Interviewer: The target is a NIPSNAP family protein from an Oscillospiraceae bacterium, possibly just one domain: MMYEVRIYRAKEGKFDKICNRFSDGTLRIFEKLNIEVTDFWIDKNKGVLVYVCKFDDIADQAKKWGLFSGDPEWKDLKMKSEENGPLLESIESFNMERAPFFNSK

The starting binder is a nanobody, numbered sequentially rather than by an antibody scheme: QVQLVESGGGLVQAGGSLRLSCAASGRTANIMYMGWFRQAPGKEREFVAAILWRSDGTYYADSVKGRFTISRDNAKNTVYLQMNSLKPEDTAVYYCAAYPPYDASDGNDNLLYWGQGTQVTVSS

In silico complex, binder last:
């Protein structure tokens, strides 16, 4: 069992558009491809969003991101959302495991 | 940005072997793992194998376990796929992929880097 934290930093003036892309399409495509999102957080003042995906292992992660990368619905959504330029300044990703010193219950 | 260049594809008889190579260049210092996918005409792209860049972890699709071996040469920034006991169903374009931990300042939402692909054809 593994987790991946993704941190998106929006370009100036693009934060609402990236959030809308998630709500209008990306999360549905994740559900279609069985990409489980366990947590989703935003900081609208700094234009940052953070979400956490859950995977069985690295093979599961590689498979699902490969499917996402090649998904025609995603390709169309990305192209349409970026008609007026890219939305993101940067993306960071970290593979993580639950910390043994913390119980989240 | 990372650039990936595959080589080693070709035509081979069933039961034969091929070795694929994928050379990585550019900002390669923070690659966590590299891998191979394949896509047959009219089918979805499927995972084949992956290797951790900093340790000895390897991962395989069930369909290739025992027949394919992934390896790496860190001095050459190269990953290899040794494909033995090839079957006609292994026929596909094979794509090299590099898995992020790297900051994708170009806004790449997938955080994956892909090669152009190399064709493998296994004839009966």
């Amino acid at each position: 069992m593994m987790y991946e934290v993704r941190i998106y930093r929006a370009k100036e003036g693009k934060f609402d558009k990236i959030c809308n892309r998630f709500s209008d399409g990306t999360l549905r495509i994740f559900e279609k491809l069985n990409i489980e999102v366990t947590d989703f957080w935003i900081d609208k003042n700094k234009g940052v969003l953070v979400y956490v995906c859950k995977f069985d292992d690295i093979a599961d992660q590689a498979k699902k991101w490969g499917l996402f990368s090649g998904d025609p619905e995603w390709k169309d959504l990305k192209m349409k959302s970026e008609e007026n330029g890219p939305l993101l300044e940067s993306i960071e990703s970290f593979n993580m495991e639950r910390a043994p010193f913390f119980n989240s219950k | 940005q990372v650039q990936l260049v595959e080589s080693g594809g070709g035509l081979v008889q069933a039961g034969g072997s091929l070795r694929l190579s994928c050379a990585a260049s550019g900002r390669t210092a923070n690659i966590m793992y590299m891998g191979w996918f394949r896509q047959a005409p009219g089918k979805e792209r499927e995972f084949v194998a992956a290797i951790l860049w900093r340790s000895d972890g390897t991962y395989y699709a069930d369909s290739v376990k025992g027949r394919f071996t992934i390896s790496r040469d860190n001095a050459k920034n190269t990953v290899y796929l040794q494909m033995n006991s090839l079957k006609p169903e292994d026929t596909a374009v094979y794509y090299c992929a590099a898995y992020p931990p790297y900051d994708a300042s170009d806004g790449n939402d997938n955080l994956l880097y892909w090669g152009q692909g190399t064709q493998v054809t296994v004839s009966s």

Where does it sit?

Designer: Against target helices carrying I58, W65 and W74, and strands including E89 to S93. All structures and binding outcomes here are predictions, with no affinity measurements behind them.

Interviewer: What does the nanobody mutant Y33N, G107M do?

Designer: In the parent, the best design so far, Y33 in CDR1 rests on target I58, and G107 in CDR3 grazes target L88 and I91. Predicted affinity decreases sharply, and no reliable pose emerges. Losing the ring or crowding the loop could be responsible.

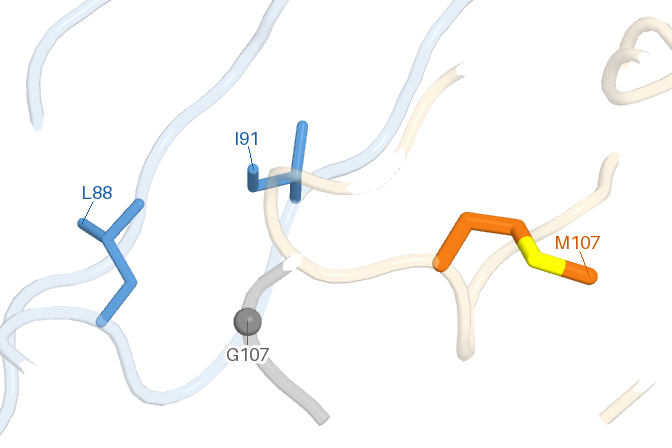
G107M overlaid on the parent's pose near L88 and I91, with old side chains gray, new ones orange and target residues blue. Only one of the repeated predictions is pictured each time, with dashes for its possible hydrogen bonds; the discussion ignores those that don't recur across predictions.

Interviewer: And Y59R with L111Q?

Designer: Y59 in CDR2 covers target I58 and A59; L111 in CDR3 leans on target R6. Predicted affinity decreases, leaving the pose uncertain. Both replacements are more polar, which may weaken packing.

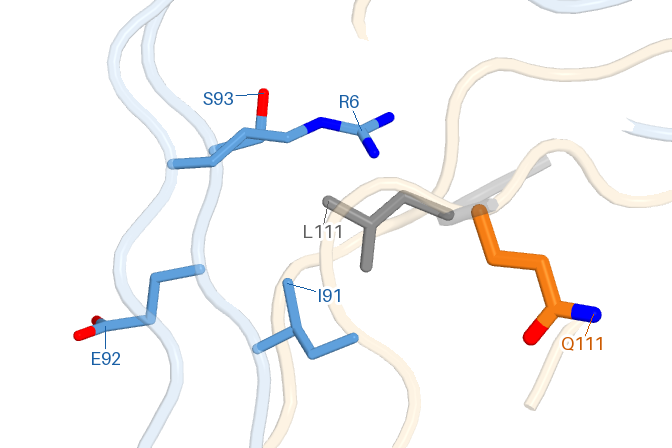
L111Q overlaid on the parent's pose near target R6 and I91.

Interviewer: M32N, S105N and D109V?

Designer: M32 brushes target N95, and S105 target E89. D109 forms a salt bridge with target R21 and contacts W74, L88 and I91, close to like-charged E82. Predicted affinity decreases, without a dependable pose. Valine may suit those charged neighbors poorly.

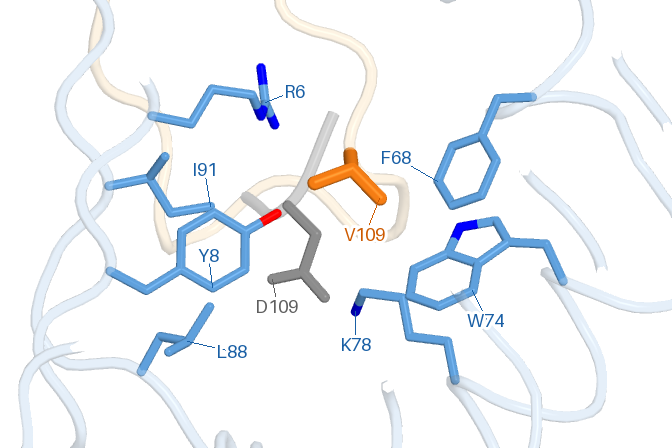
D109V near target W74, K78 and L88.

Interviewer: What about Y102L, D103P and L112I?

Designer: Y102 and D103 skim the target strand around I91, while L112 sits on target W65. Predicted affinity holds steady. P103 meets target E92, and I112 keeps W65 while adding S69, as a similar hydrophobe might.

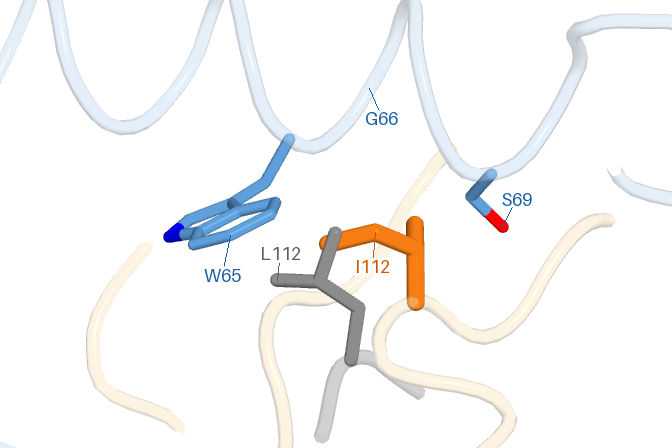
L112I beside target W65 and S69.

Interviewer: Y33S, P100N and D109V?

Designer: Y33 covers target I58, D109 pairs with target R21, and P100 has no stable contact. Predicted affinity decreases, and placement is unreliable. The lost ring and the valine are both suspects again.

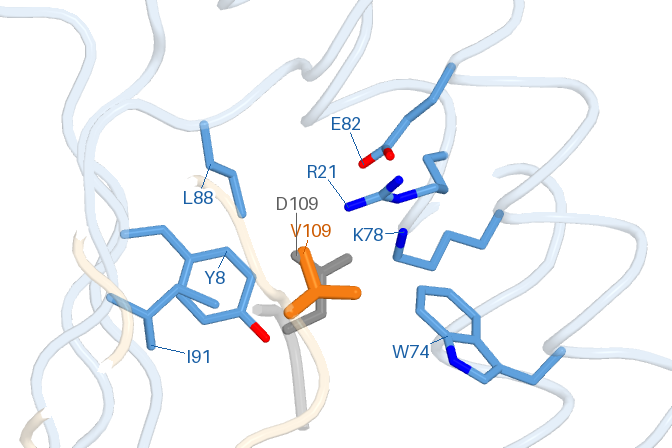
D109V among target R21, W74 and E82.

Interviewer: D109H with N110R?

Designer: Beside D109's salt bridge, N110 hydrogen-bonds to target W74. The predicted affinity decreases, with no convincing pose. Larger, more positive side chains may fit badly near the target's R21 and K78.

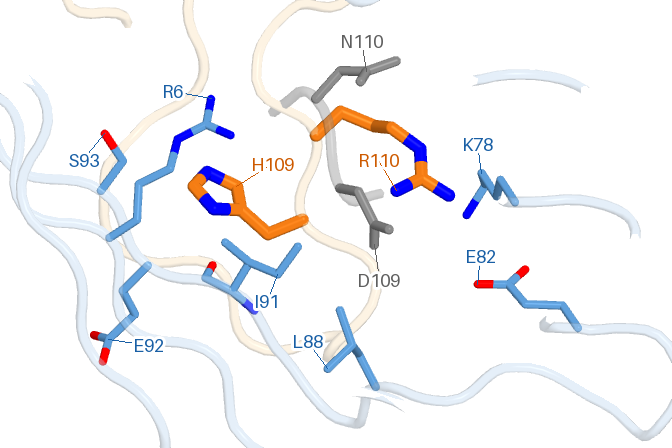
D109H and N110R overlaid on the parent's pose near target R6, K78 and E82.

Interviewer: N108S with D109N?

Designer: N108 grazes target I91, and D109 pairs with R21. Predicted affinity is essentially unchanged. N109 keeps only target W74, so the salt bridge seems dispensable, perhaps because repulsion from E82 disappears with it.

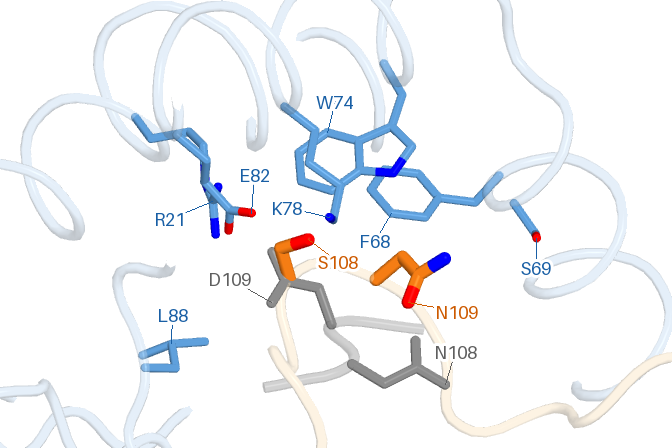
N108S and D109N near target R21, W74 and K78.

Interviewer: Y59A, L111V and L112I?

Designer: The old residues touch target I58 and A59, R6, and W65, respectively. Predicted affinity stays level. A59 of the binder retains the target's A59, while V111 and I112 both meet W65. Smaller hydrophobes appear acceptable at 59 and 111.

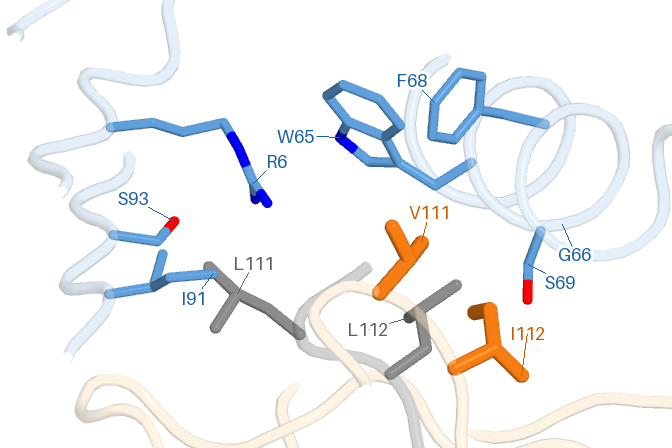
L111V and L112I around target R6, W65 and S69.

Interviewer: Y59H, Y102W and D109L?

Designer: Y59 covers target I58 and A59, Y102 skims I91, and D109 pairs with R21. Here predicted affinity decreases, and the pose is unresolved. A hydrophobe at 109 again accompanies a decline, though it isn't isolated.

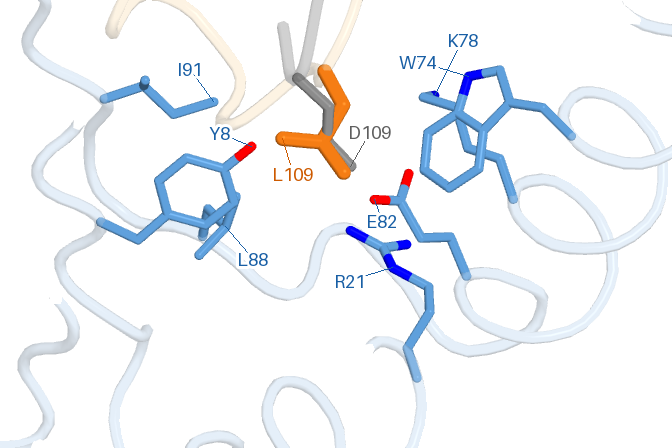
D109L among target R21, K78 and E82.

Interviewer: Y102W with A104W?

Designer: Both old residues lightly touch target I91. Predicted affinity hardly moves. W102 lies against target S93 and F94, while W104 only skims the strand. There seems to be room for bulk, but little reward.

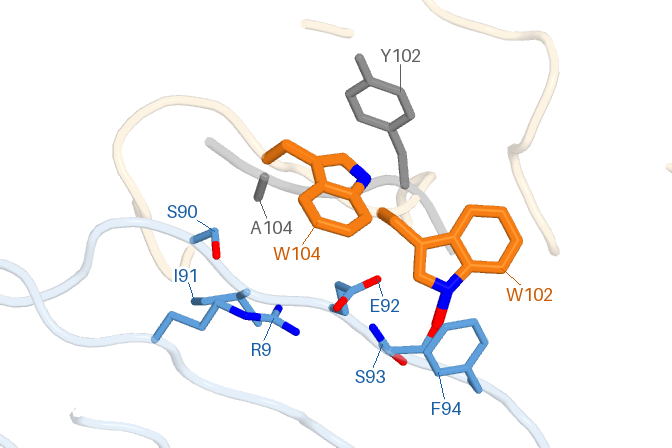
Y102W and A104W along target S90 to F94.

Interviewer: M32S with G107S?

Designer: M32 brushes target N95, and G107 grazes L88 and I91. No real shift in predicted affinity follows. S32 has no lasting contact, and S107 skims target K78, E82 and L88, suggesting a small side chain fits there.

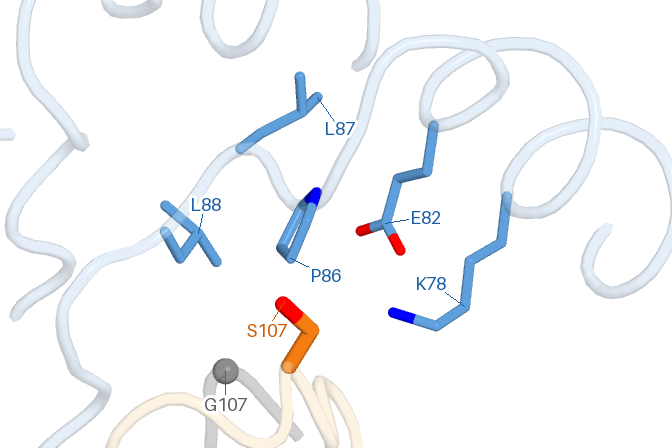
G107S near target K78, E82 and L88.

Interviewer: Y99I with D103W?

Designer: Y99 in CDR3 lacks a consistent contact, and D103 grazes target I91 and E92. Predicted affinity decreases, with no trustworthy pose. Those sparse contacts don't explain it, though tryptophan might crowd the strand.

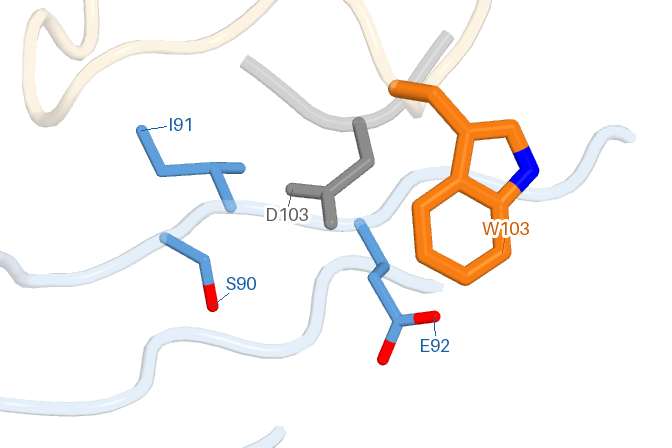
D103W beside target S90, I91 and E92.

Interviewer: Y59V, Y99M and D103V?

Designer: Y59 covers target I58 and A59, Y99 has no regular partner, and D103 skims the strand. Predicted affinity is about the same. V59 loses I58, M99 brushes target E4, R6 and W65, and V103 makes a backbone hydrogen bond with I91. These may offset one another.

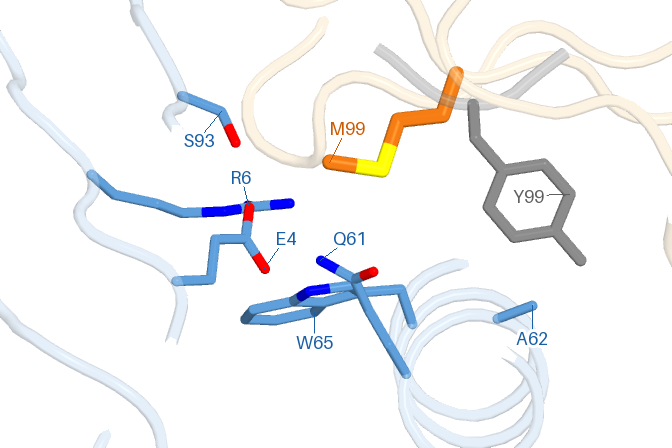
Y99M near target E4, R6 and W65.

Interviewer: Y99L, D103G and L112G?

Designer: Of these, only L112 has a firm contact, with target W65. Predicted affinity remains comparable. G112 gives up W65, but L99 now rests there, possibly compensating.

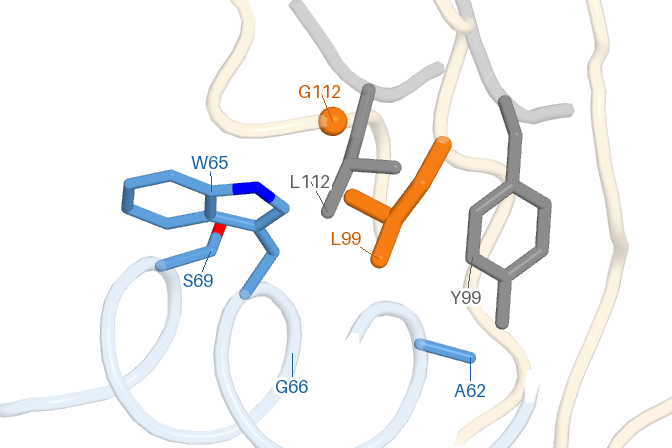
Y99L and L112G around target W65 and S69.

Interviewer: P101V, D103M and N110D?

Designer: P101 has no stable contact, D103 grazes target I91 and E92, and N110 hydrogen-bonds to W74. Predicted affinity increases, making this mutant the parent. The new contacts are faint: V101 with target S93, M103 with I91 and E92, D110 with S69 and W74. They don't explain the gain, although replacing proline frees a backbone NH and M103 removes a negative charge near E92.

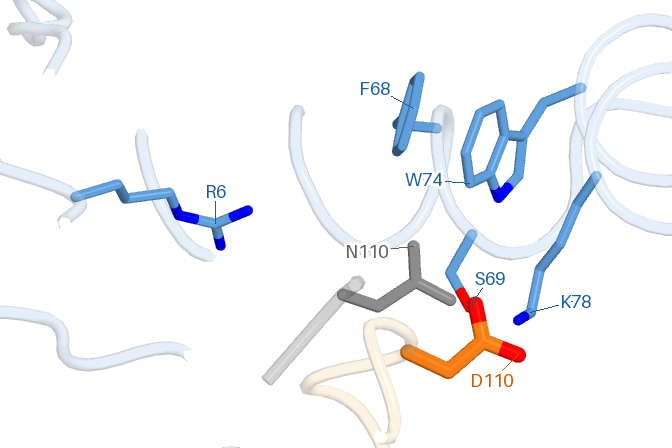
N110D near target S69, W74 and K78.

Interviewer: D109S with L112M?

Designer: In this parent, D109 forms salt bridges with target R21 and K78 but remains near E82; L112 contacts W65 and G66. Predicted affinity increases, and both changes carry forward. S109 hydrogen-bonds to E82, M112 lies on W65 and S69, and binder Y99 gains a hydrogen bond to W65. Turning repulsion into a hydrogen bond plausibly helps, though methionine may contribute.

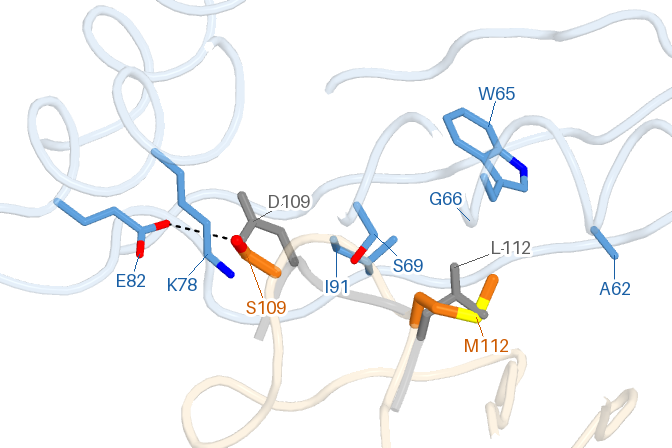
D109S and L112M with target E82, W65 and S69.

Interviewer: Y33F, Y99H and S109L?

Designer: Y33 now rests on target A62, Y99 hydrogen-bonds to E4, R6 and W65, and S109 to E82. Predicted affinity decreases. F33 spreads onto I58 and Q61, but H99 keeps only the hydrogen bond to E4, and L109 trades E82 for L88 and I91. The added packing apparently cannot replace those polar bonds.

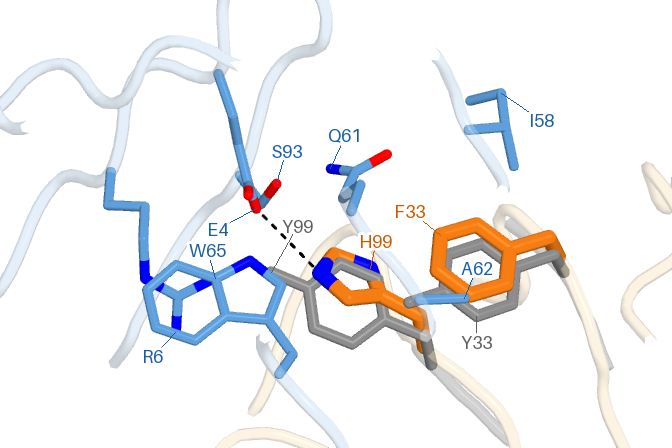
Y99H and Y33F near target E4, R6, I58 and W65.

Interviewer: Y33W with S105D?

Designer: Y33 contacts target A62, while S105 lies against E89 and pairs with its backbone. Predicted affinity increases, so both are kept. W33 covers I58 and A62 and hydrogen-bonds to Q61; D105 retains the backbone bond and contacts L88. Tryptophan's broad ring and NH may suit this helix, but neither change is tested alone.

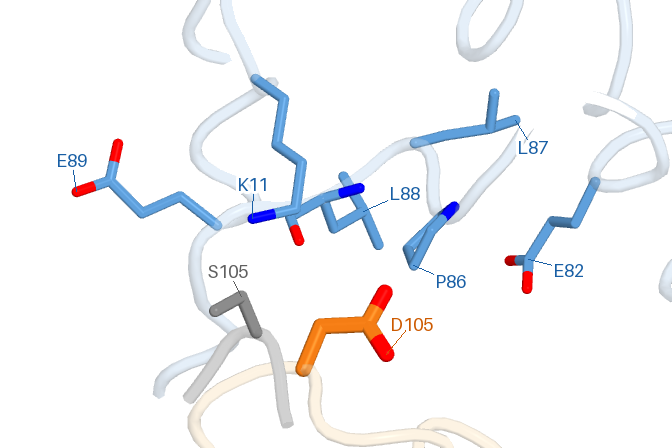
S105D near target K11, L88 and E89.

Interviewer: Which design comes out best?

Designer: That mutant, combining Y33W, P101V, D103M, S105D, D109S, N110D and L112M. Its predicted affinity is far above the start's, with a confidently modelled interface: QVQLVESGGGLVQAGGSLRLSCAASGRTANIMWMGWFRQAPGKEREFVAAILWRSDGTYYADSVKGRFTISRDNAKNTVYLQMNSLKPEDTAVYYCAAYPVYMADDGNSDLMYWGQGTQVTVSS

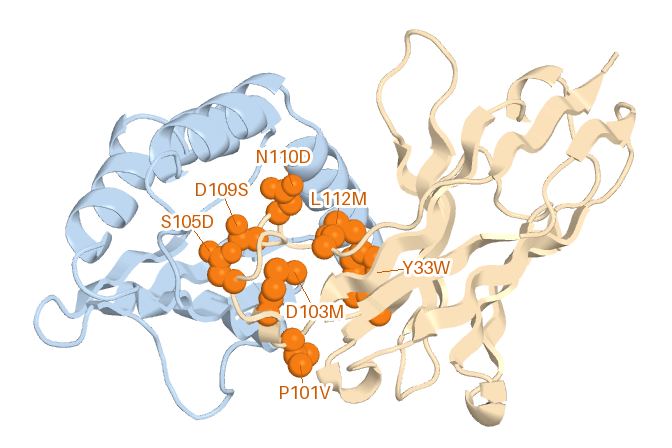
The final complex, target pale blue and binder pale orange, with changed side chains as orange spheres.

Interviewer: What does this target want from a binder?

Designer: The predictions favor hydrophobic cover over the target helix from I58 to F68, supplied by binder W33, F37, F47, L52, Y59, L111 and M112. Binder Y99 offers hydrogen bonds to target E4, R6 and W65, while D110 and W114 bond to S69. Binder residues 101, 103 and 105 pair with the backbone of target S93, I91 and E89, so CDR3 should stay able to lie along that strand. Position 109 seems best small and polar, beside target E82.

The predictions argue against hydrophobic or bulky residues at 109, small polar ones at 33, and perhaps tryptophan at 103. Since every mutant combines changes, these preferences remain inferences.